# Side-chain replacements in a minibinder against prefoldin subunit beta

A site built largely from helices poses a problem of fit along its length. Here, nonpolar side chains lie interspersed with glutamines, glutamates and lysines, so a binder has to cover the former without stranding the polar groups of the latter. The target is prefoldin subunit beta from a Halobacteriales archaeon, and the binder is a 66-residue miniprotein with two helices. All structures and binding effects described here are inferred by computation, not observed in experiments.

Target sequence: MSEQLTPEAREKLENLQAFQSKAQQVTVQKHHAEAQLAENKSALSVLSKAEKDATLYRHVGNLLVETDSKSAEEDLNQRVEALEVRLQTLNKQSERIQKQFETLQKEIQEILNIS

Starting binder sequence: SERKELLEIFIIAASFMISFINFKIRLARSSPSADPEDREEALRRLERQKEFLERLRRIVEERLRQ

Modelled complex:
């Protein structure tokens, strides 16, 4: 590994390292948000199949609190919408990092005459 | 020169990306999945991406010795 990179090259590497660290954080956040989204969508599916007079509960901390079907559906829909917006943001961040690396890779392949 | 410097930057950047792919592989292996075949295909794609980058990094390293 060369110890004699120019200051400009070192700055590019520091930026890439920061982006790679951010990519790891974004990936964990995406995984967690996707699990939450799947859980809430599963709950909506179960709710849509429930009898209209079924007794419903939701977790509030350590408590189970009685709720009704309309309130539960509205809360679940709001949570799904918020998670979808968050995932859109996280996906854009991940895509930007990937494109930055792909640009560097293409430059290298051109220098080396590889397709 | 600019060519040599770009190759050196790539080696370090590729090493970062290989580390990131290894992180994705670990996350995929530890995640519950409703479809094991989808997980296995994702893992194979990640392994192929890693192998390609490792080969390209070796080619660049050899060019720097010239």

Each design is made from the best design so far and compared with it. Replacements always refer to the binder.

## 1. L7→F and F23→Q

Both positions lie in the binder's first helix, where L7 touches target I108 and F23 rests against target Q24, T27 and V28. The pair is predicted to be neutral and is not kept. F7 extends to target I111, while Q23 only grazes target T27. A gain at one position may offset a loss at the other, but the effects cannot be separated.

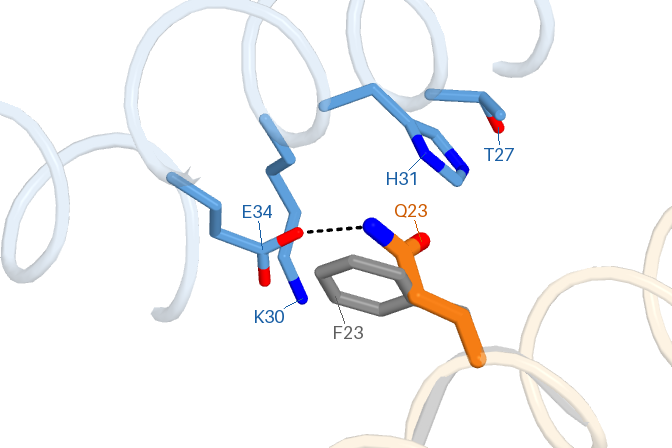
F23→Q near target T27, K30, H31 and E34, with the old binder laid onto the new pose; the old side chain is gray, the new one orange and the target's residues blue. Each close-up shows one of several predicted models, with close polar atoms joined by dashes; the text follows the consensus of the predictions, so the two can differ.

## 2. F10→L

F10, in the first helix, lies against target L104, Q105 and I108. With leucine here, the binder is predicted to bind far more tightly, and this becomes the best design so far. L10 touches target I111, binder A13 gains target L16 and L104, and binder M17 also reaches L104. The smaller side chain probably lets neighboring residues settle against this nonpolar surface, outweighing contacts lost near the binder's N-terminus.

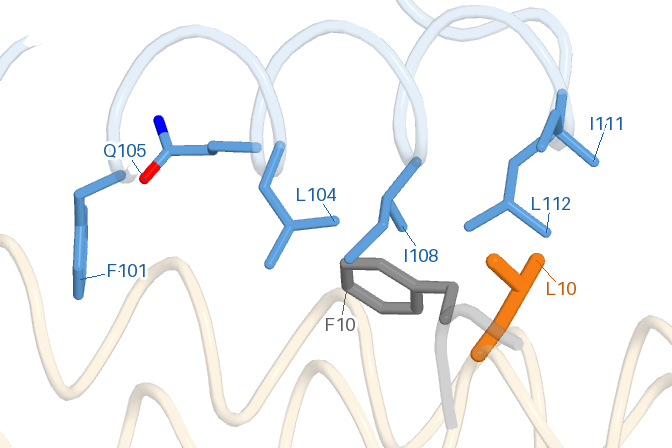
F10→L with target F101, L104, Q105, I108, I111 and L112.

## 3. F16→A

Midway along the first helix, F16 covers target L16, Q17 and Q20. The alanine design ranks lower and is set aside. A16 retains only target L16, suggesting that a methyl group is too short to cover the glutamines as the ring does.

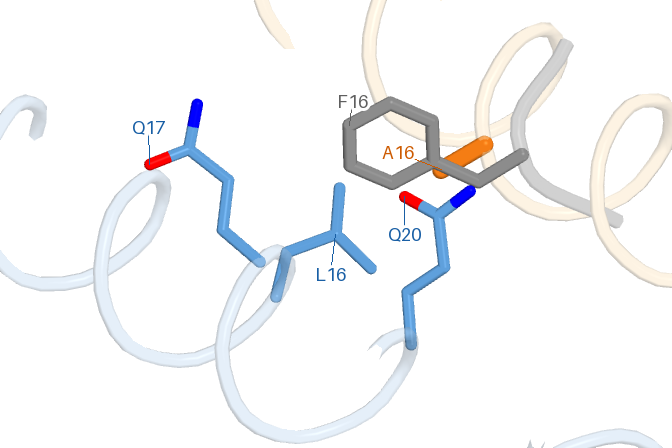
F16→A beside target L16, Q17 and Q20.

## 4. L56→Q

L56 belongs to the second helix and touches target Q109. The replacement is predicted to be strongly deleterious and is dropped. The resulting complex is too uncertain to assign contacts to Q56, so the structure offers no explanation.

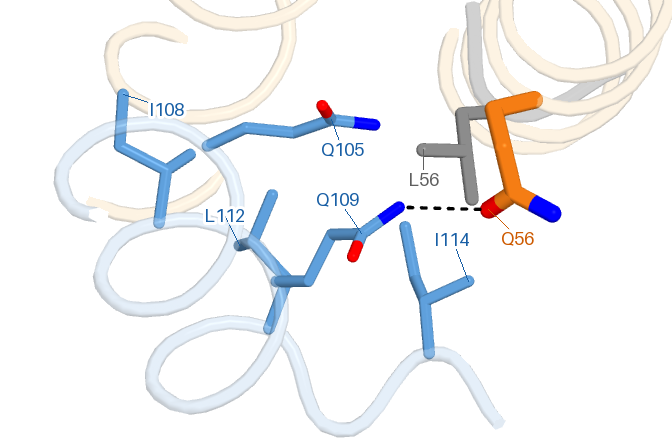
L56→Q near target Q105, I108, Q109, L112 and I114.

## 5. F16→H

Histidine substitutes a smaller, polar ring for the phenyl group lying across target L16, Q17 and Q20. This design is predicted to bind much more weakly and is not retained. H16 hydrogen-bonds to target Q20 but gives up the nonpolar contacts, and binder A13 and I59 lose target L104 and L112, respectively. Hydrogen bonding to a glutamine that water can also satisfy probably repays little of that loss.

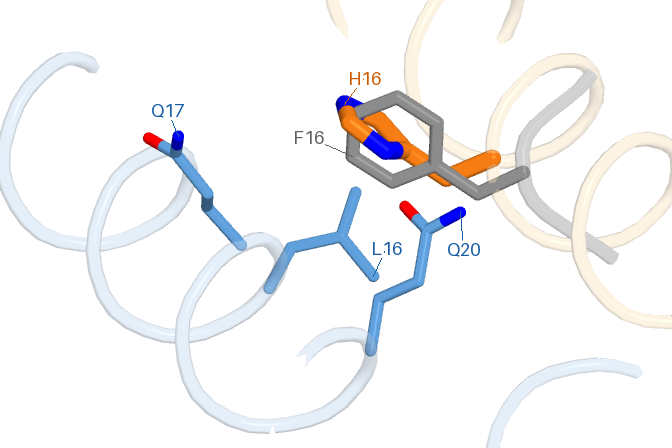
F16→H beside target L16, Q17 and Q20.

## 6. E2→R and F23→M

E2, at the start of the first helix, has no persistent target partner, whereas F23 meets target Q24, T27 and V28. Together the replacements are predicted to be beneficial, and both are carried forward. R2 also lacks a persistent partner, M23 keeps target Q24 and T27, and binder K24 gains a hydrogen bond to target Q98. The flexible methionine or the charge reversal could be responsible; neither is tested alone.

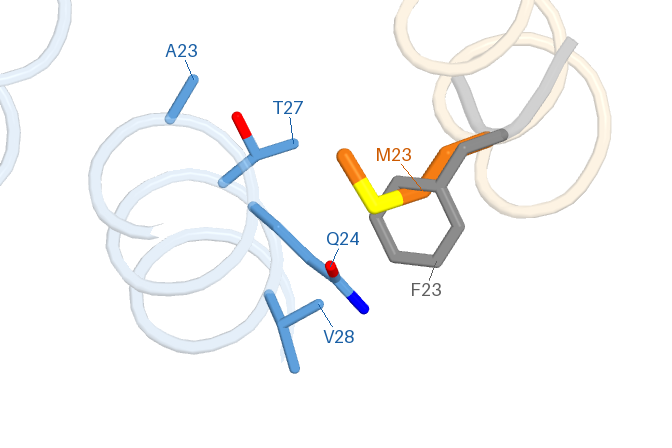
F23→M with target A23, Q24, T27 and V28.

## 7. E5→Q and P36→E

E5, in the first helix, touches target L5 and T6 and hydrogen-bonds to the backbone and side chain of T6. P36, in the second helix, has no lasting target contact. The ranking is essentially unchanged, and neither replacement is adopted. Q5 hydrogen-bonds to the backbone of target Q4 and T6 and touches target L5 and A9, while E36 remains unengaged. The target's N-terminal loop seems to accept an amide in place of a carboxylate.

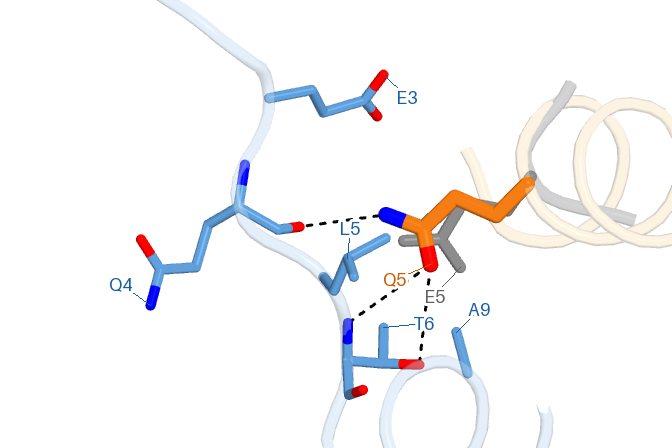
E5→Q near target E3, Q4, L5, T6 and A9.

## 8. F52→Y

From the second helix, F52 leans against target Q105 and Q109. Adding a hydroxyl is predicted to be neutral, so phenylalanine stays. Y52 preserves these contacts and hydrogen-bonds to target Q109, but binder L56 loses its hold on that residue. The exchange may simply balance out.

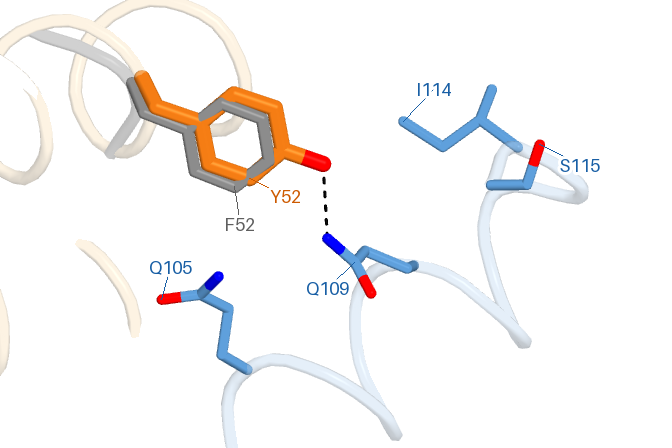
F52→Y with target Q105, Q109, I114 and S115.

## 9. A13→V and R63→M

A13, in the first helix, sits against target L16 and L104. R63, late in the second helix, touches target L112 and hydrogen-bonds to its backbone. The design ranks far lower and is discarded. V13 contacts target L16 and I108, M63 keeps target L112 without the hydrogen bond, and binder I59 loses L112. Crowding by the branched valine, removal of the hydrogen-bond donor, or both could account for the decline.

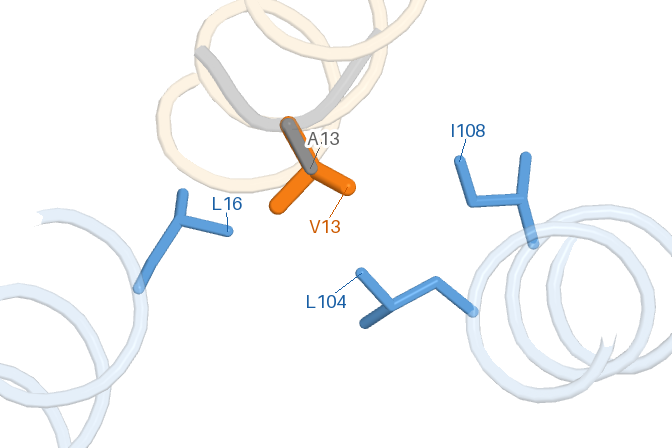
A13→V among target L16, L104 and I108.

## 10. F20→Q and L53→I

F20, in the first helix, spans target A23 and F101, while L53, in the second, meets target F101 and Q105. The pair is predicted to be deleterious and is not kept. Binder Q20 preserves the ring's contacts and hydrogen-bonds to target T27 and the backbone of target A23. I53 only brushes target Q105, and both it and binder Q49 lose target F101. Poorer nonpolar coverage of F101 is a plausible cause, to which either replacement could contribute.

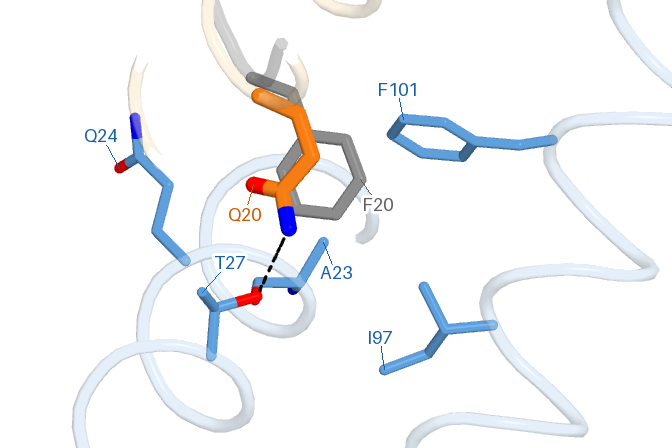
F20→Q with target A23, Q24, T27, I97 and F101.

## 11. S33→L

S33 lies in the loop between the binder's helices, in marginal contact with target A38. Leucine leaves predicted binding about the same and is not adopted. L33 finds no consistent partner, so its added nonpolar surface apparently goes unused.

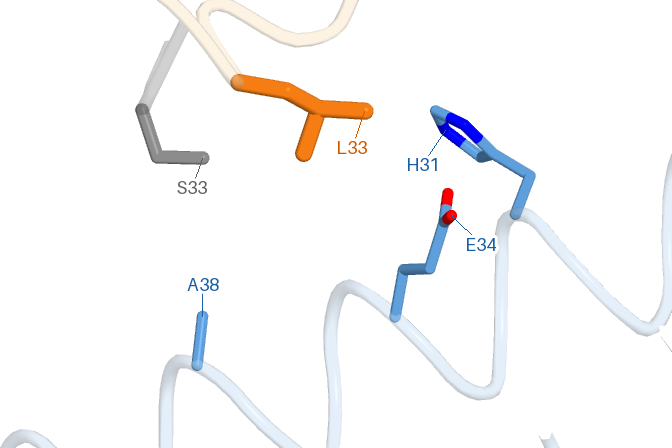
S33→L near target H31, E34 and A38.

## 12. L27→N

Toward the end of the first helix, L27 rests against target H31. With asparagine, the binder is predicted to bind more weakly, and leucine is retained. N27 still touches target H31, binder S30 gains a hydrogen bond to it, and binder F20 reaches target I97. These contacts do not explain the decline, although asparagine is both less hydrophobic and less favorable in a helix.

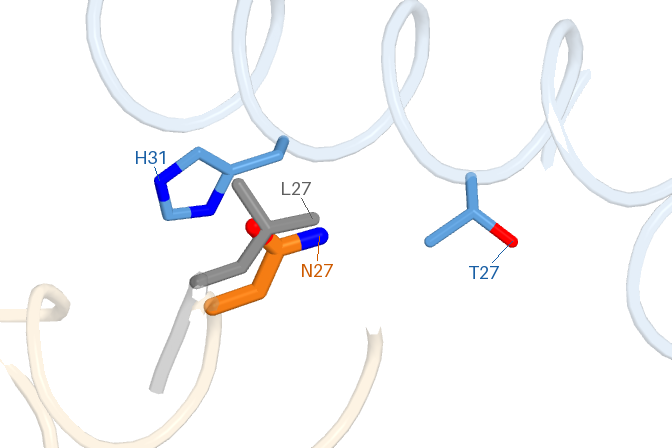
L27→N beside target T27 and H31.

## 13. L56→Q

The best design so far now carries R2 and M23, and its second-helix L56 touches target Q109 and I114. In this background the replacement is predicted to be beneficial and is carried forward. Q56 itself only skims target S115, but the binder shifts. Binder R3, E5 and L6 gain target L112, A9 and E8, respectively, while binder L10, M17 and I21 lose target I111, L104 and F101. The benefit probably comes from this repositioning. The contrast with design 4 suggests a dependence on the replacements made in between, though the contacts do not show why.

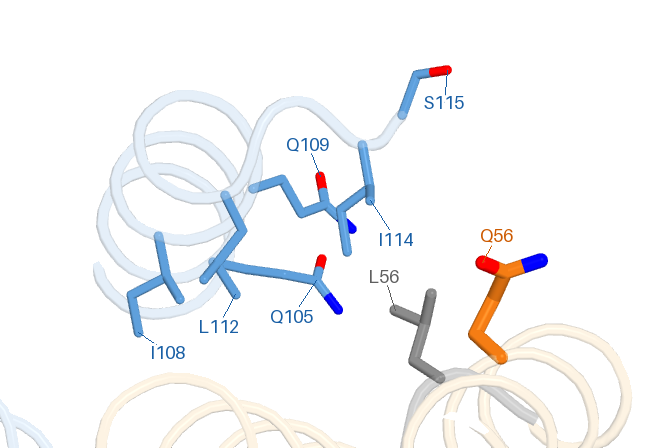
L56→Q near target Q105, I108, Q109, L112, I114 and S115.

## 14. I9→V

I9, in the first helix, lies among target A9, K12 and I108. Shortening it to valine is predicted to be neutral, and isoleucine stays. V9 keeps target I108 and exchanges the others for target L13, while binder I12 reaches target M1. A smaller branched hydrocarbon appears to serve about as well.

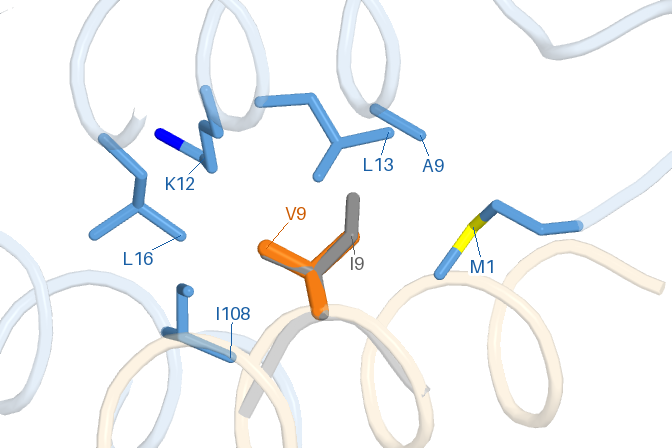
I9→V with target M1, A9, K12, L13, L16 and I108.

## 15. I9→Q

This replacement puts an amide where I9 meets target A9, K12 and I108. The design ranks much lower and is not pursued. Q9 makes only slight contact with target A9, and the binder moves, breaking a salt bridge between its R2 and target E8. Binder L10, M17 and I21 recover the contacts lost in design 13. Given that valine is tolerated, nonpolar character probably matters more here than exact size.

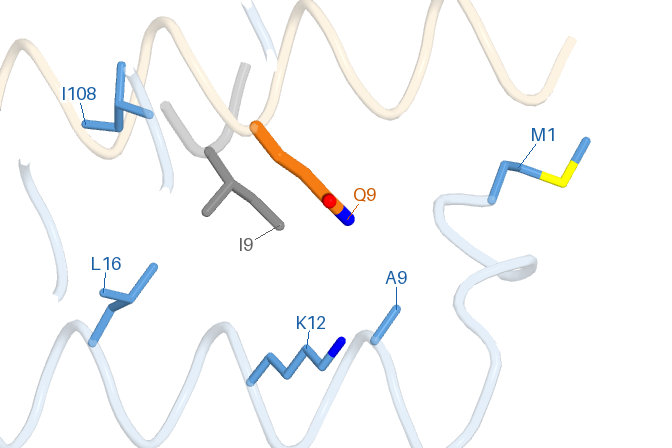
I9→Q with target M1, A9, K12, L16 and I108.

## 16. L6→Y and M23→Q

In the first helix, L6 nestles among target E8, K12, I111 and L112, and M23 touches target Q24 and T27. The combination is predicted to be strongly deleterious and is dropped. Y6 keeps only target I111, and Q23 only target Q24. The binder shifts much as in design 15, again losing the R2 salt bridge. The bulky tyrosine may fit poorly, particularly as Q23 is part of a neutral pair in design 1, but the backgrounds differ and neither replacement is isolated.

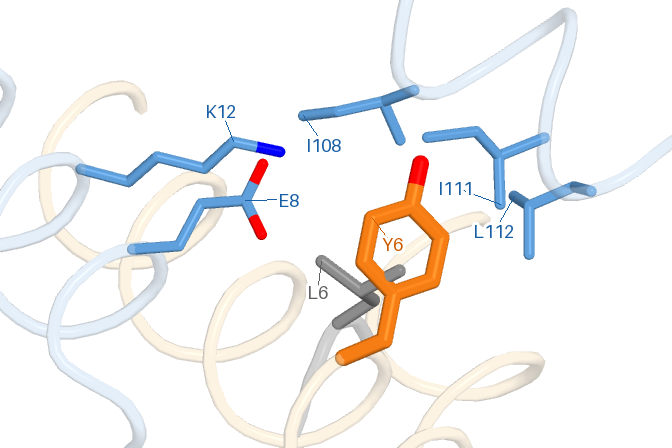
L6→Y among target E8, K12, I108, I111 and L112.

## 17. F16→M

F16 now reaches target F101 as well as target L16, Q17 and Q20. The methionine design is predicted to bind far more weakly, so phenylalanine remains. M16 holds only target L16 and Q20, and the binder slips, pulling its L6 away from target E8 and K12. Together with the alanine and histidine results, this suggests a need for a broad, flat, nonpolar side chain.

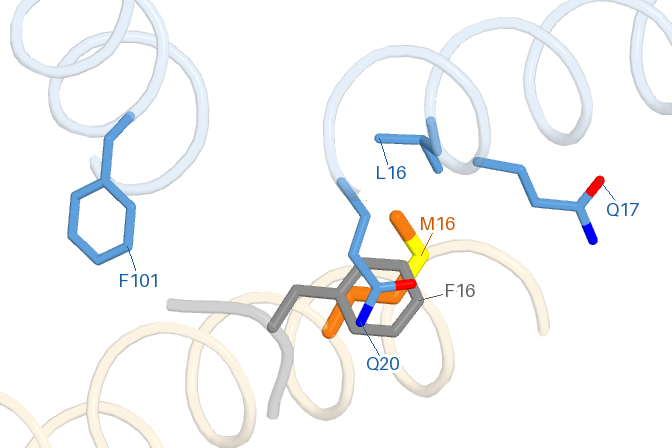
F16→M with target L16, Q17, Q20 and F101.

## 18. K24→N

K24, in the first helix, hydrogen-bonds to target Q98. The asparagine design ranks lower and is set aside. N24 merely grazes target K30, and binder M17 loses target E102 and Q105. Asparagine is probably too short to reach the lysine's partner.

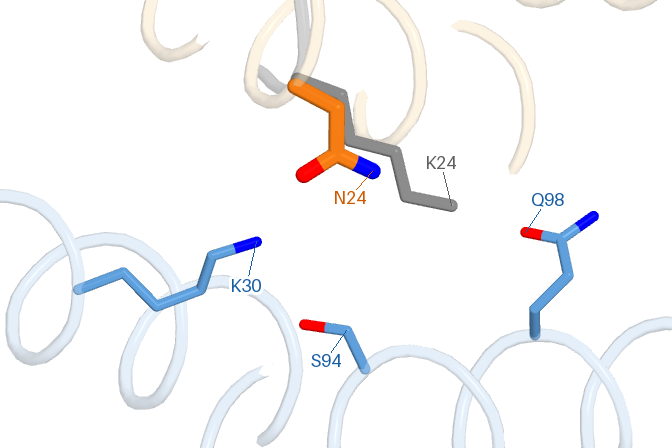
K24→N near target K30, S94 and Q98.

## The resulting binder

Design 13 is the best overall, carrying E2→R, F10→L, F23→M and L56→Q. It is predicted to bind far more tightly than the starting binder, and its interface is modelled with confidence.

Final binder sequence: SRRKELLEILIIAASFMISFINMKIRLARSSPSADPEDREEALRRLERQKEFLERQRRIVEERLRQ

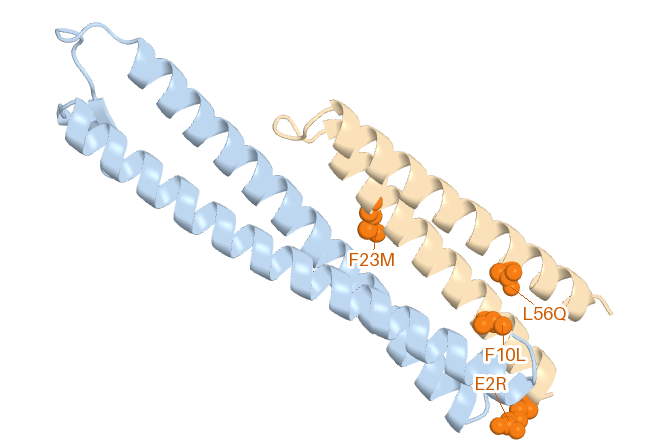
The whole final complex, with the target pale blue, the binder pale orange and the side chains that differ from the start shown as orange spheres.

## What the predictions favor

The binder's first helix carries most of the interface. Near its start, the predictions favor aliphatic side chains facing target A9, I108, I111 and L112: leucine at 6, isoleucine or valine at 9, and leucine rather than phenylalanine at 10. Further along, they favor phenylalanine at 16, across target L16, Q17, Q20 and F101, and leucine at 27, against target H31. The best design also has A13, M17, F20 and M23, although none is tested in isolation.

Polar contacts flank this nonpolar stripe. Lysine at 24 is favored over asparagine, apparently for its reach to target Q98. Binder E5 hydrogen-bonds to target T6, and binder R2 pairs with target E8 in the final pose. In the second helix, glutamine at 56 is favored only in the background containing R2 and M23.

The replacements to avoid are glutamine at 9, asparagine at 24 or 27, and alanine, histidine or methionine at 16. The pairs V13 with M63, Q20 with I53, and Y6 with Q23 are also disfavored. Across these designs, extra hydrogen bonds bring no predicted gain when nonpolar contacts are given up along the way.